The target is shikimate kinase from Bacillales: MLHHNIVLIGMMGTGKSTVGSLLAAATGKTFVDLDQRIVREAGRSIPDIFAAEGEAYFRDLESAALRNTLQEQGIVLATGGGAVLREANRLAMRDGGLVVALQATADEILARVGEDPNRPLLAGGAKERITALLEERKELYAFAHLTVDTSGKSAEQVAAEILTHYRGS

The starting design is a 69-residue minibinder: MTREEYKEELDRLSMEAFAALNEGFADKYLLEDAIYFYEQYKKHGGEPSDFSKRLIKQLRKELEERRKR

Here is the predicted structure of the unmutated complex.
Amino acid sequence: MLHHNIVLIGMMGTGKSTVGSLLAAATGKTFVDLDQRIVREAGRSIPDIFAAEGEAYFRDLESAALRNTLQEQGIVLATGGGAVLREANRLAMRDGGLVVALQATADEILARVGEDPNRPLLAGGAKERITALLEERKELYAFAHLTVDTSGKSAEQVAAEILTHYRGS
Amino acid sequence: MTREEYKEELDRLSMEAFAALNEGFADKYLLEDAIYFYEQYKKHGGEPSDFSKRLIKQLRKELEERRKR
């Protein structure tokens, strides 16, 4: 195996925790959730940290936790969605393990808006704005070694796909 | 909308705005909506929690920072 760690990135709702747990079980690695580490070390929830101290402070905690965690070997690390925002974090992830991006389609994002696609807040150009945001997000994930589309797949199917690449590389 | 309904929307939109910011993809309209429902809740006699007051302050700062970019 070329990597001792697997690092999962992607939007919330793509199954990072479930897929990460399955990967850890299948590889004998330890599953680690970066957000849970931040909460444990800070003694506060992430929304409370953000509200009290602001985004920049939280991002500093996130970067420190990421760097420290990636000094470990034999882990499957699920990251928070914002961990990819800093270039230093992206470099640390690539240096620290096999980076796998879990992706959802534009249709899945639109479905998450709810049962009423005509919500007033989405009137006029909402599809175009969501599409543009998804394109920006693709660029944030472009550093990943592997991207897996989760649409229409179970967590078991996604994990199996990752394992095929992990063991075949 | 009732005071309670404004509070429910404020709570929902606040967590959506935080989650979207944390994911790196919150647009300004989501932030503005959360602030709007915060102000409506207050206008209808609601007393926002300390958490809501602090979070909305951070959302306003984020919108201001975006204007400077």
């Amino acid at each position: 195996m070329l990597h001792h760690n697997i690092v999962l990135i992607g939007m919330m709702g793509t199954g990072k925790s479930t897929v990460g747990s399955l990967l850890a079980a299948a590889t004998g690695k330890t599953f680690v959730d970066l957000d849970q580490r931040i909460v444990r070390e800070a003694g506060r929830s992430i929304p409370d940290i953000f509200a009290a101290e602001g985004e920049a402070y939280f991002r500093d905690l996130e970067s420190a936790a990421l760097r420290n965690t990636l000094q470990e070997q034999g882990i499957v690390l699920a990251t928070g969605g914002g961990a990819v925002l800093r270039e230093a974090n992206r470099l640390a992830m690539r240096d620290g393990g096999l980076v796998v991006a879990l992706q959802a389609t534009a249709d899945e994002i639109l479905a998450r808006v709810g049962e009423d696609p005509n919500r007033p807040l989405l009137a006029g150009g909402a599809k175009e704005r969501i599409t543009a945001l998804l394109e920006e997000r693709k660029e944030l994930y472009a550093f990943a070694h592997l991207t897996v589309d989760t649409s229409g797949k179970s967590a078991e199917q996604v994990a199996a796909e990752i394992l095929t690449h992990y063991r075949g590389s | 909308m009732t005071r309670e309904e404004y509070k429910e929307e404020l709570d929902r939109l606040s967590m959506e705005a935080f989650a979207a910011l944390n994911e790196g993809f919150a647009d300004k309209y989501l932030l503005e909506d959360a602030i709007y429902f915060y102000e409506q809740y207050k206008k209808h006699g609601g007393e926002p929690s300390d958490f809501s007051k602090r979070l909305i302050k951070q959302l306003r700062k984020e919108l201001e920072e975006r204007r400077k970019r």

The site includes a largely nonpolar patch formed by target I46, P47, F50, A51 and F58, the charged residues D35, E55 and R59, and loops carrying M11, M12 and G80 to G82. Binder helix 1 meets the site through M15, F18, L21, N22 and E23, the following loop through F25, and helix 3 through F51, R54 and Q58.

All structures and binding effects here are model predictions, so experiments might show something different. Each design is built from, and compared with, the best one so far, called the incumbent.

## Design 1: A19→I

Adding A19→I to the binder should make binding weaker. Binder A19, on helix 1, has no lasting contact with the target, and the mutant cannot be placed reliably. Isoleucine may be too bulky here, but the contacts do not explain the loss.

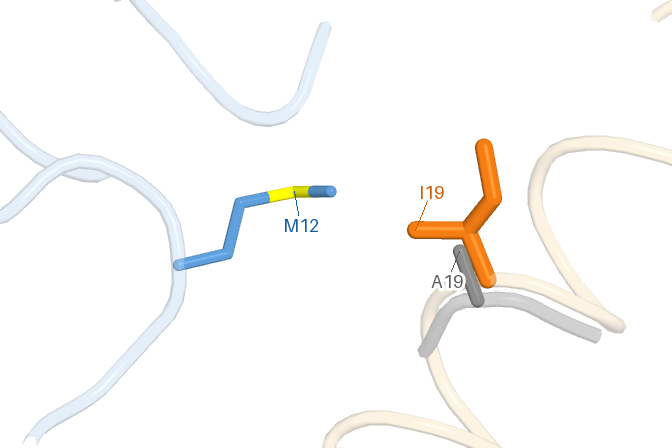
A19→I near target M12, with the old side chain gray, the new one orange and target residues blue. Throughout, dashed lines are the polar contacts of just the one model drawn; the description keeps to bonds found in a majority of the models.

## Design 2: F18→I, L21→Y, E23→W

Set against the incumbent, the variant with F18→I, L21→Y and E23→W is predicted to bind less well. Originally, binder F18 and L21 both lie against target F50, while binder E23 hydrogen-bonds to the backbone of target M12. The mutant's binding geometry is uncertain, and no single mutation can be blamed.

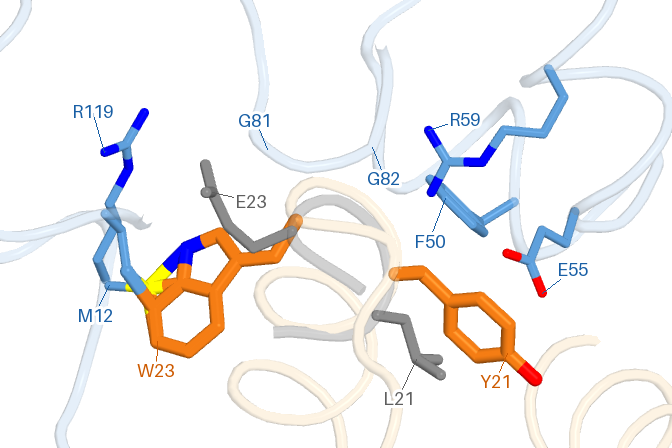
E23→W and L21→Y near target M12, F50, E55 and R59.

## Design 3: F18→Q, F51→P, R54→G

F18→Q, F51→P and R54→G versus the incumbent: weaker predicted binding. Between them, the original side chains cover target I46, P47, F50 and A51. No dependable complex emerges for the mutant. Lost nonpolar surface and a proline within helix 3 are both plausible causes.

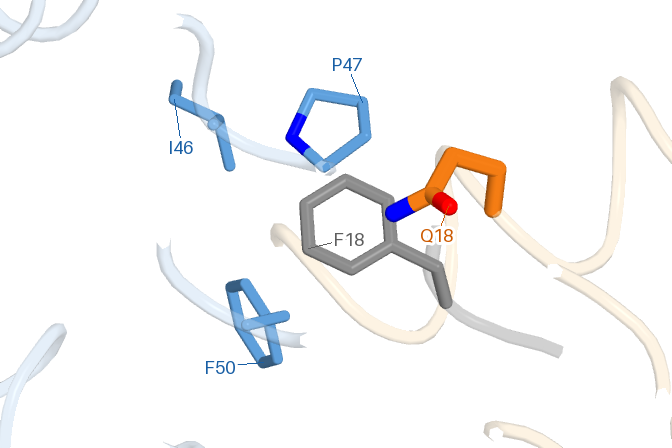
F18→Q beside target I46, P47 and F50.

## Design 4: Q58→R

Modelled binding strength for Q58→R seems lower than for the incumbent. Binder Q58, on helix 3, rests against target A51 and G54. Where arginine would sit is unclear, but a longer, charged side chain may suit these small, uncharged neighbours poorly.

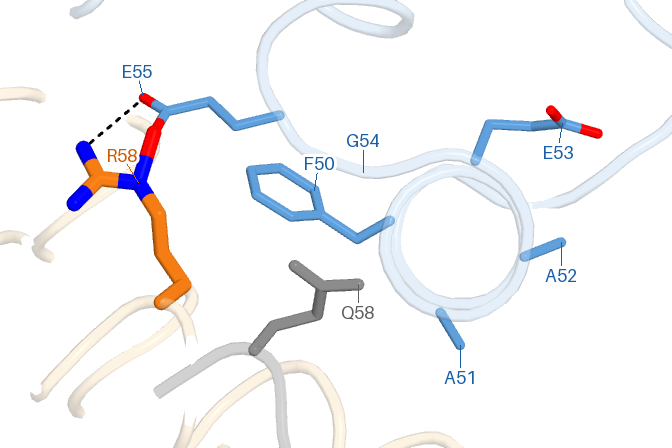
Q58→R alongside target residues F50 through E55.

## Design 5: N22→Y

Adding N22→Y is expected to make binding much tighter. Binder N22, on helix 1, uses only its backbone, hydrogen-bonding to target R59 and G82. Tyrosine keeps the R59 bond and loses the one to G82. It also hydrogen-bonds to target D35 and nestles among D35, I46, F50, F58 and G80. The likely gain comes from filling a pocket that asparagine is too short to occupy. This design becomes the incumbent.

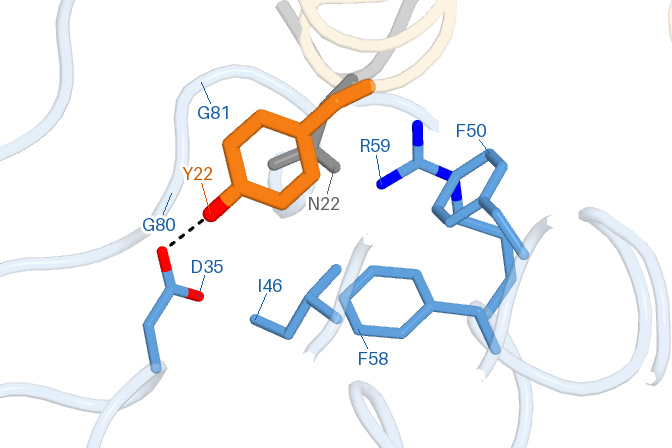
N22→Y among target D35, I46, F50, F58, R59 and G80.

## Design 6: F18→I

Compared with the incumbent, the F18→I variant has indistinguishable predicted binding. Isoleucine retains target P47 and F50 but no longer reaches I46. Elsewhere, binder Q58 gains a hydrogen bond to the backbone of target A52 and contact with target E53. These gains may offset the loss, or the ring may be dispensable. The incumbent keeps F18.

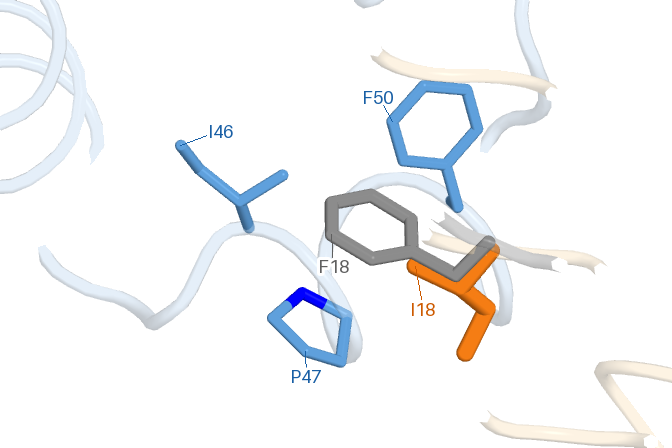
F18→I next to target I46, P47 and F50.

## Design 7: Q58→V

Q58→V versus the incumbent: far weaker computed binding. Glutamine reaches target A51 and G54, whereas the valine mutant has no trustworthy bound structure. Valine is short and branches next to the backbone, so it may both fall short of the target and strain helix 3.

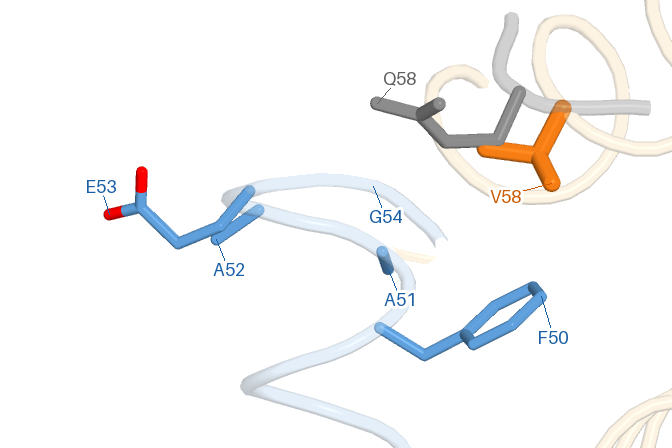
Q58→V facing target residues F50 through G54.

## Design 8: R54→I

Predicted binding strength for R54→I seems far lower than for the incumbent. Binder R54, on helix 3, leans on target A51, and the mutant's placement is unresolved. Arginine's long, flexible chain may offer a reach that isoleucine lacks, though this contact hardly explains so large a loss.

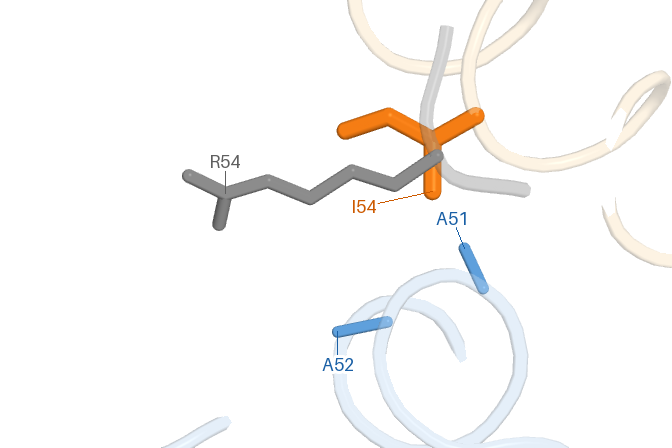
R54→I near target A51 and A52.

## Design 9: Y22→K

Introducing Y22→K should tighten binding, according to the prediction. Lysine replaces tyrosine's hydrogen bond to target D35 with a salt bridge. It touches less of the pocket, but still lies along target I46 and F58 and keeps the backbone bond to target R59. A hydrocarbon stem ending in a positive charge probably suits a nonpolar pocket containing an aspartate. The K22 design becomes the incumbent.

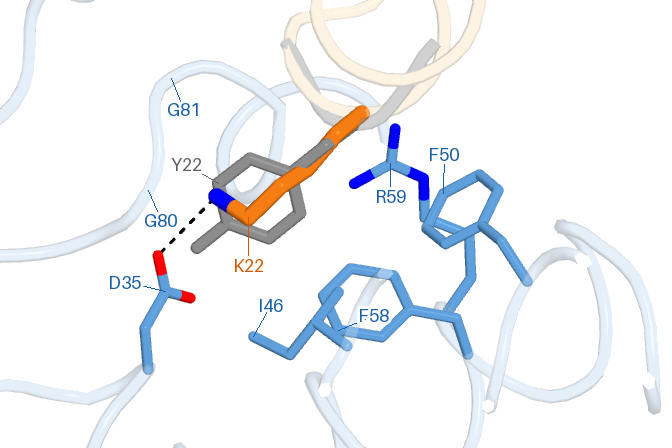
Y22→K among target D35, I46, F50, F58 and R59.

## Design 10: F51→N

Set against the incumbent, the F51→N variant is predicted to bind far less well. Binder F51, on helix 3, covers target P47 and A51, while asparagine only grazes target D48 and A51. A small polar amide apparently cannot replace the ring on this nonpolar surface.

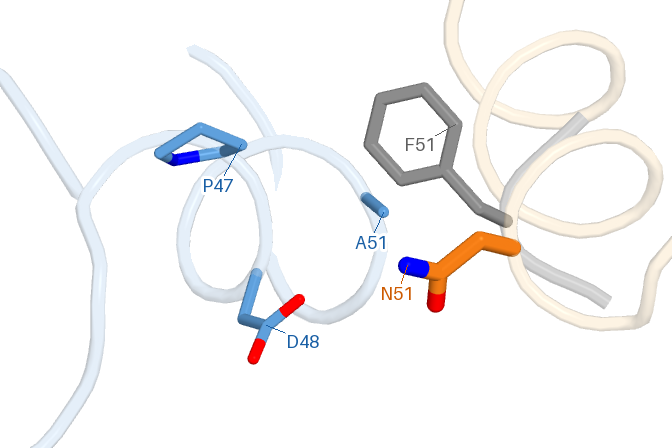
F51→N beside target P47, D48 and A51.

## Design 11: F25→I

F25→I versus the incumbent: equivalent modelled binding. In the incumbent, binder loop residue F25 contacts target M11 and L133. Isoleucine keeps only L133, which suggests that the M11 contact adds little. The mutation is not carried forward.

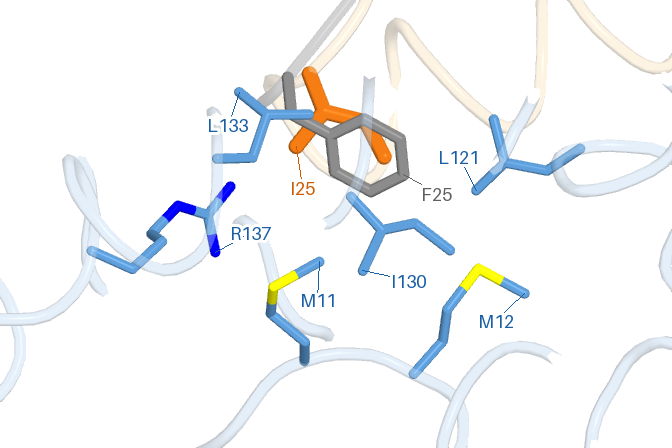
F25→I near target M11, M12, L133 and R137.

## Design 12: L21→F, K22→H, L30→F

With L21→F, K22→H and L30→F, computed binding strength seems lower than for the incumbent. Binder F21 keeps target F50 and adds contact with target E55. Binder H22 makes a hydrogen bond to target D35 in place of the salt bridge. On helix 2, binder position 30 exchanges contact with target L122 for a faint touch on R129. Losing the charge pair may matter, but the mutations' effects cannot be separated.

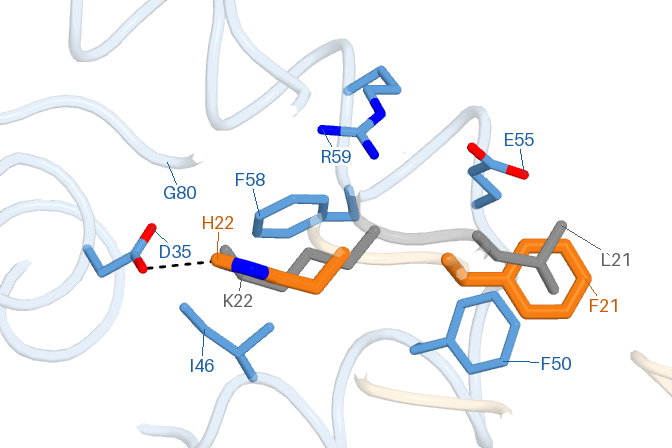
K22→H and L21→F among target D35, I46, F50, E55 and F58.

## Design 13: L21→R

Adding L21→R is expected to make binding much weaker. The backbone of binder position 21 still hydrogen-bonds to target R59, but leucine's contact with target F50 disappears. That nonpolar contact is probably important, and a positive charge near target R59 may add to the cost.

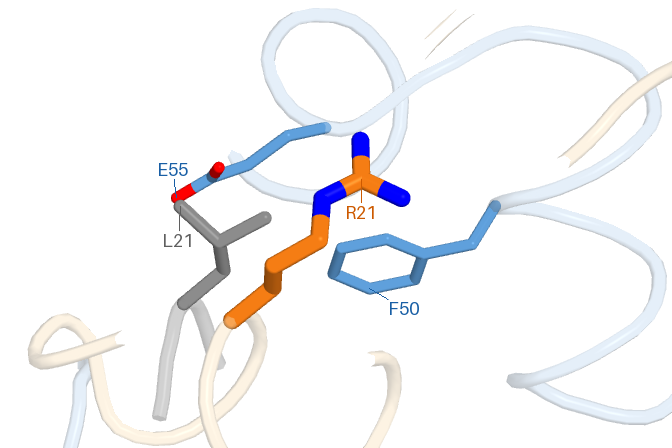
L21→R beside target F50 and E55.

## Design 14: D27→S

Compared with the incumbent, the D27→S variant is predicted to bind about equally well. At this binder loop position, aspartate and serine both merely brush target R129, so the negative charge appears to contribute little. The incumbent keeps D27.

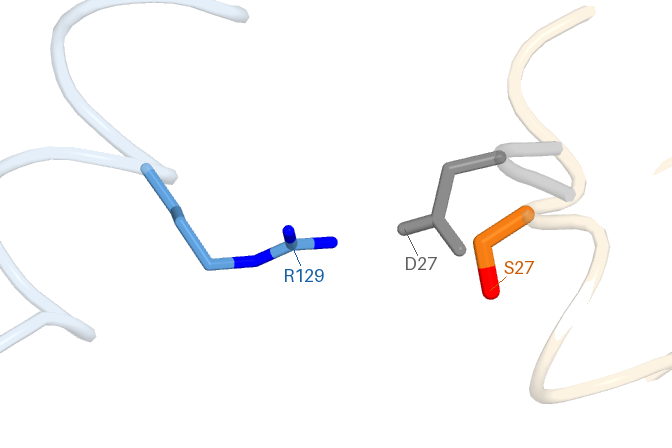
D27→S near target R129.

## Design 15: F18→I, F37→Y, Q58→M

F18→I, F37→Y and Q58→M versus the incumbent: stronger predicted binding. Binder I18 retains target P47 and F50 while giving up I46. Binder position 37, on helix 2, has no persistent target contact before or after. Binder M58 keeps target G54 and shifts from A51 to F50.

Flexible, nonpolar methionine meeting an aromatic ring is a plausible explanation, especially as F18→I alone makes little difference in an earlier background. However, no variant isolates Q58→M, so the credit stays with the combination. All three mutations pass into the new incumbent.

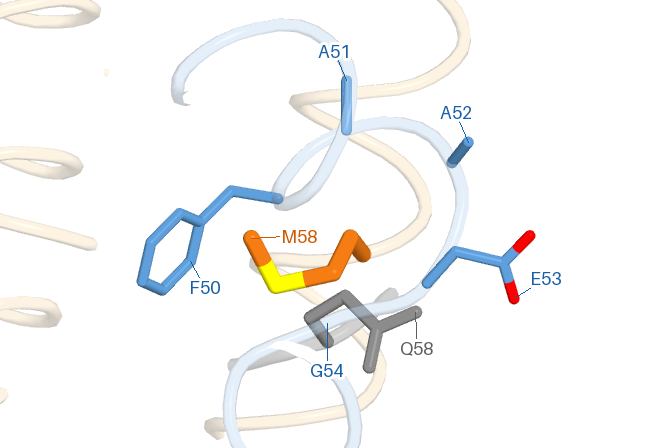
Q58→M alongside target residues F50 through G54.

## Design 16: E16→W

Modelled binding strength for E16→W seems level with the incumbent. Binder E16, on helix 1, makes no consistent target contact, while tryptophan reaches target V113. An added contact need not help, and this one may be too peripheral to matter. The incumbent keeps E16.

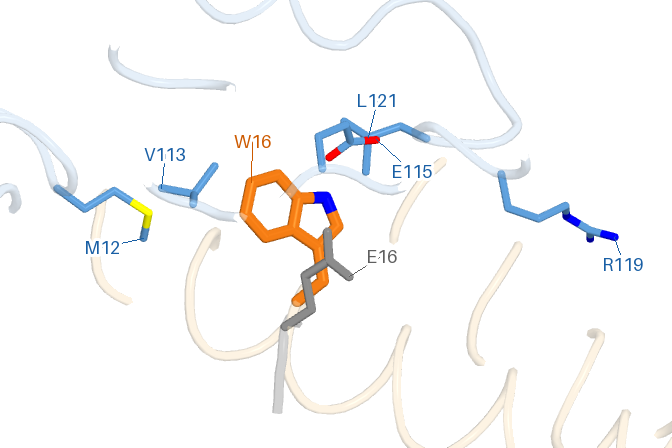
E16→W near target M12, V113, E115, R119 and L121.

## Design 17: F51→Y

Introducing F51→Y is expected to weaken binding greatly. Tyrosine still covers target P47 and A51, but binder M58 loses contact with target G54. The added hydroxyl may be poorly accommodated and nudge helix 3, although the contact changes are small for such a loss. As with asparagine, extra polarity at binder position 51 appears unwelcome.

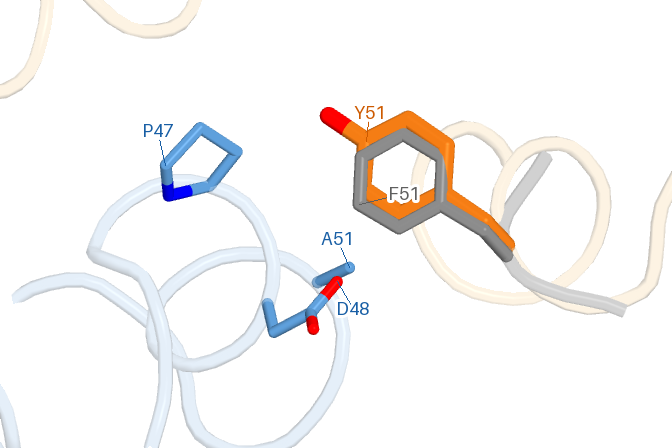
F51→Y beside target P47, D48 and A51.

## Design 18: K22→D

Set against the incumbent, the K22→D variant has far inferior predicted binding. Aspartate keeps contact with target F50 and F58 and forms a salt bridge with target R59. However, it loses target I46 and the bridge to D35, and it brings a negative charge close to target D35 and E62. Repulsion and lost contacts probably outweigh the new pairing.

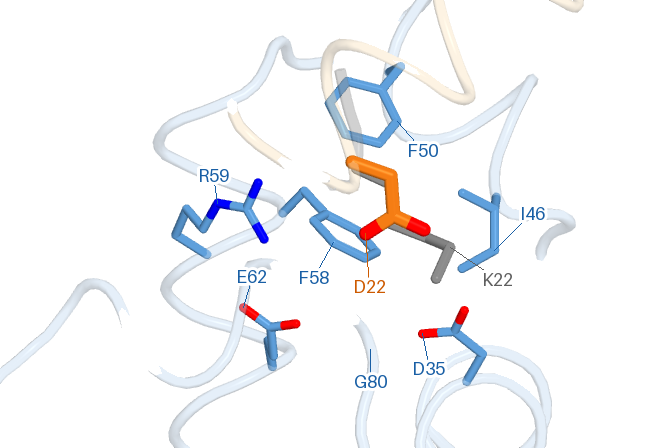
K22→D among target D35, I46, F50, F58, R59 and E62.

## The best design and what the target wants

Design 15 ranks highest overall: MTREEYKEELDRLSMEAIAALKEGFADKYLLEDAIYYYEQYKKHGGEPSDFSKRLIKMLRKELEERRKR

It differs from the start by F18→I, N22→K, F37→Y and Q58→M. It is predicted to bind far more strongly than the start, and its interface is modelled with confidence.

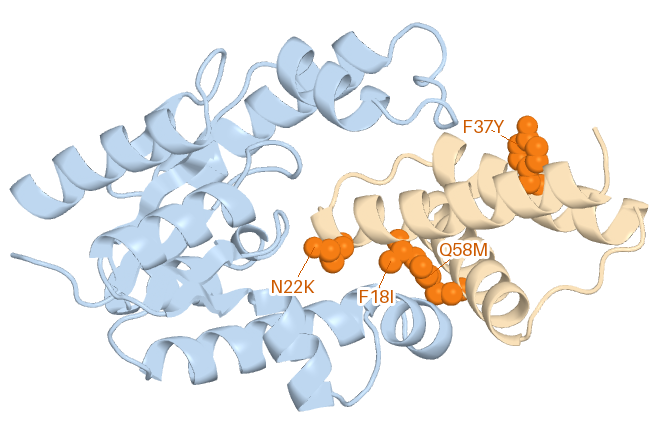
The whole final complex, with the target pale blue, the binder pale orange and side chains that differ from the start as orange spheres.

At binder position 22, the predictions favor a long side chain that lies along target I46 and F58 and offers a partner to target D35. Lysine ranks best, tyrosine is well ahead of asparagine, and a negative charge is to be avoided. Nearby, the backbone of binder positions 21 and 22 bonds to target R59. Binder E23 bonds to the backbone of target M12 and G81, though its contribution is never tested alone.

Over target P47, F50 and A51, the predictions favor nonpolar cover: leucine at binder position 21, phenylalanine at 51, and either isoleucine or phenylalanine at 18. Arginine at 21 and asparagine or tyrosine at 51 carry large predicted costs. On helix 3, flexible side chains with reach fare best, namely arginine at 54 and uncharged glutamine or methionine at 58, the latter supported only in combination. Isoleucine at 54 and valine or arginine at 58 are disfavored, as is isoleucine in place of the small A19 on helix 1.

Binder positions 16, 25 and 27 tolerate the substitutions tried, with no predicted gain. The predictions chiefly favor a positive charge reaching target D35, surrounded by well-fitting nonpolar contacts on the patch around target F50.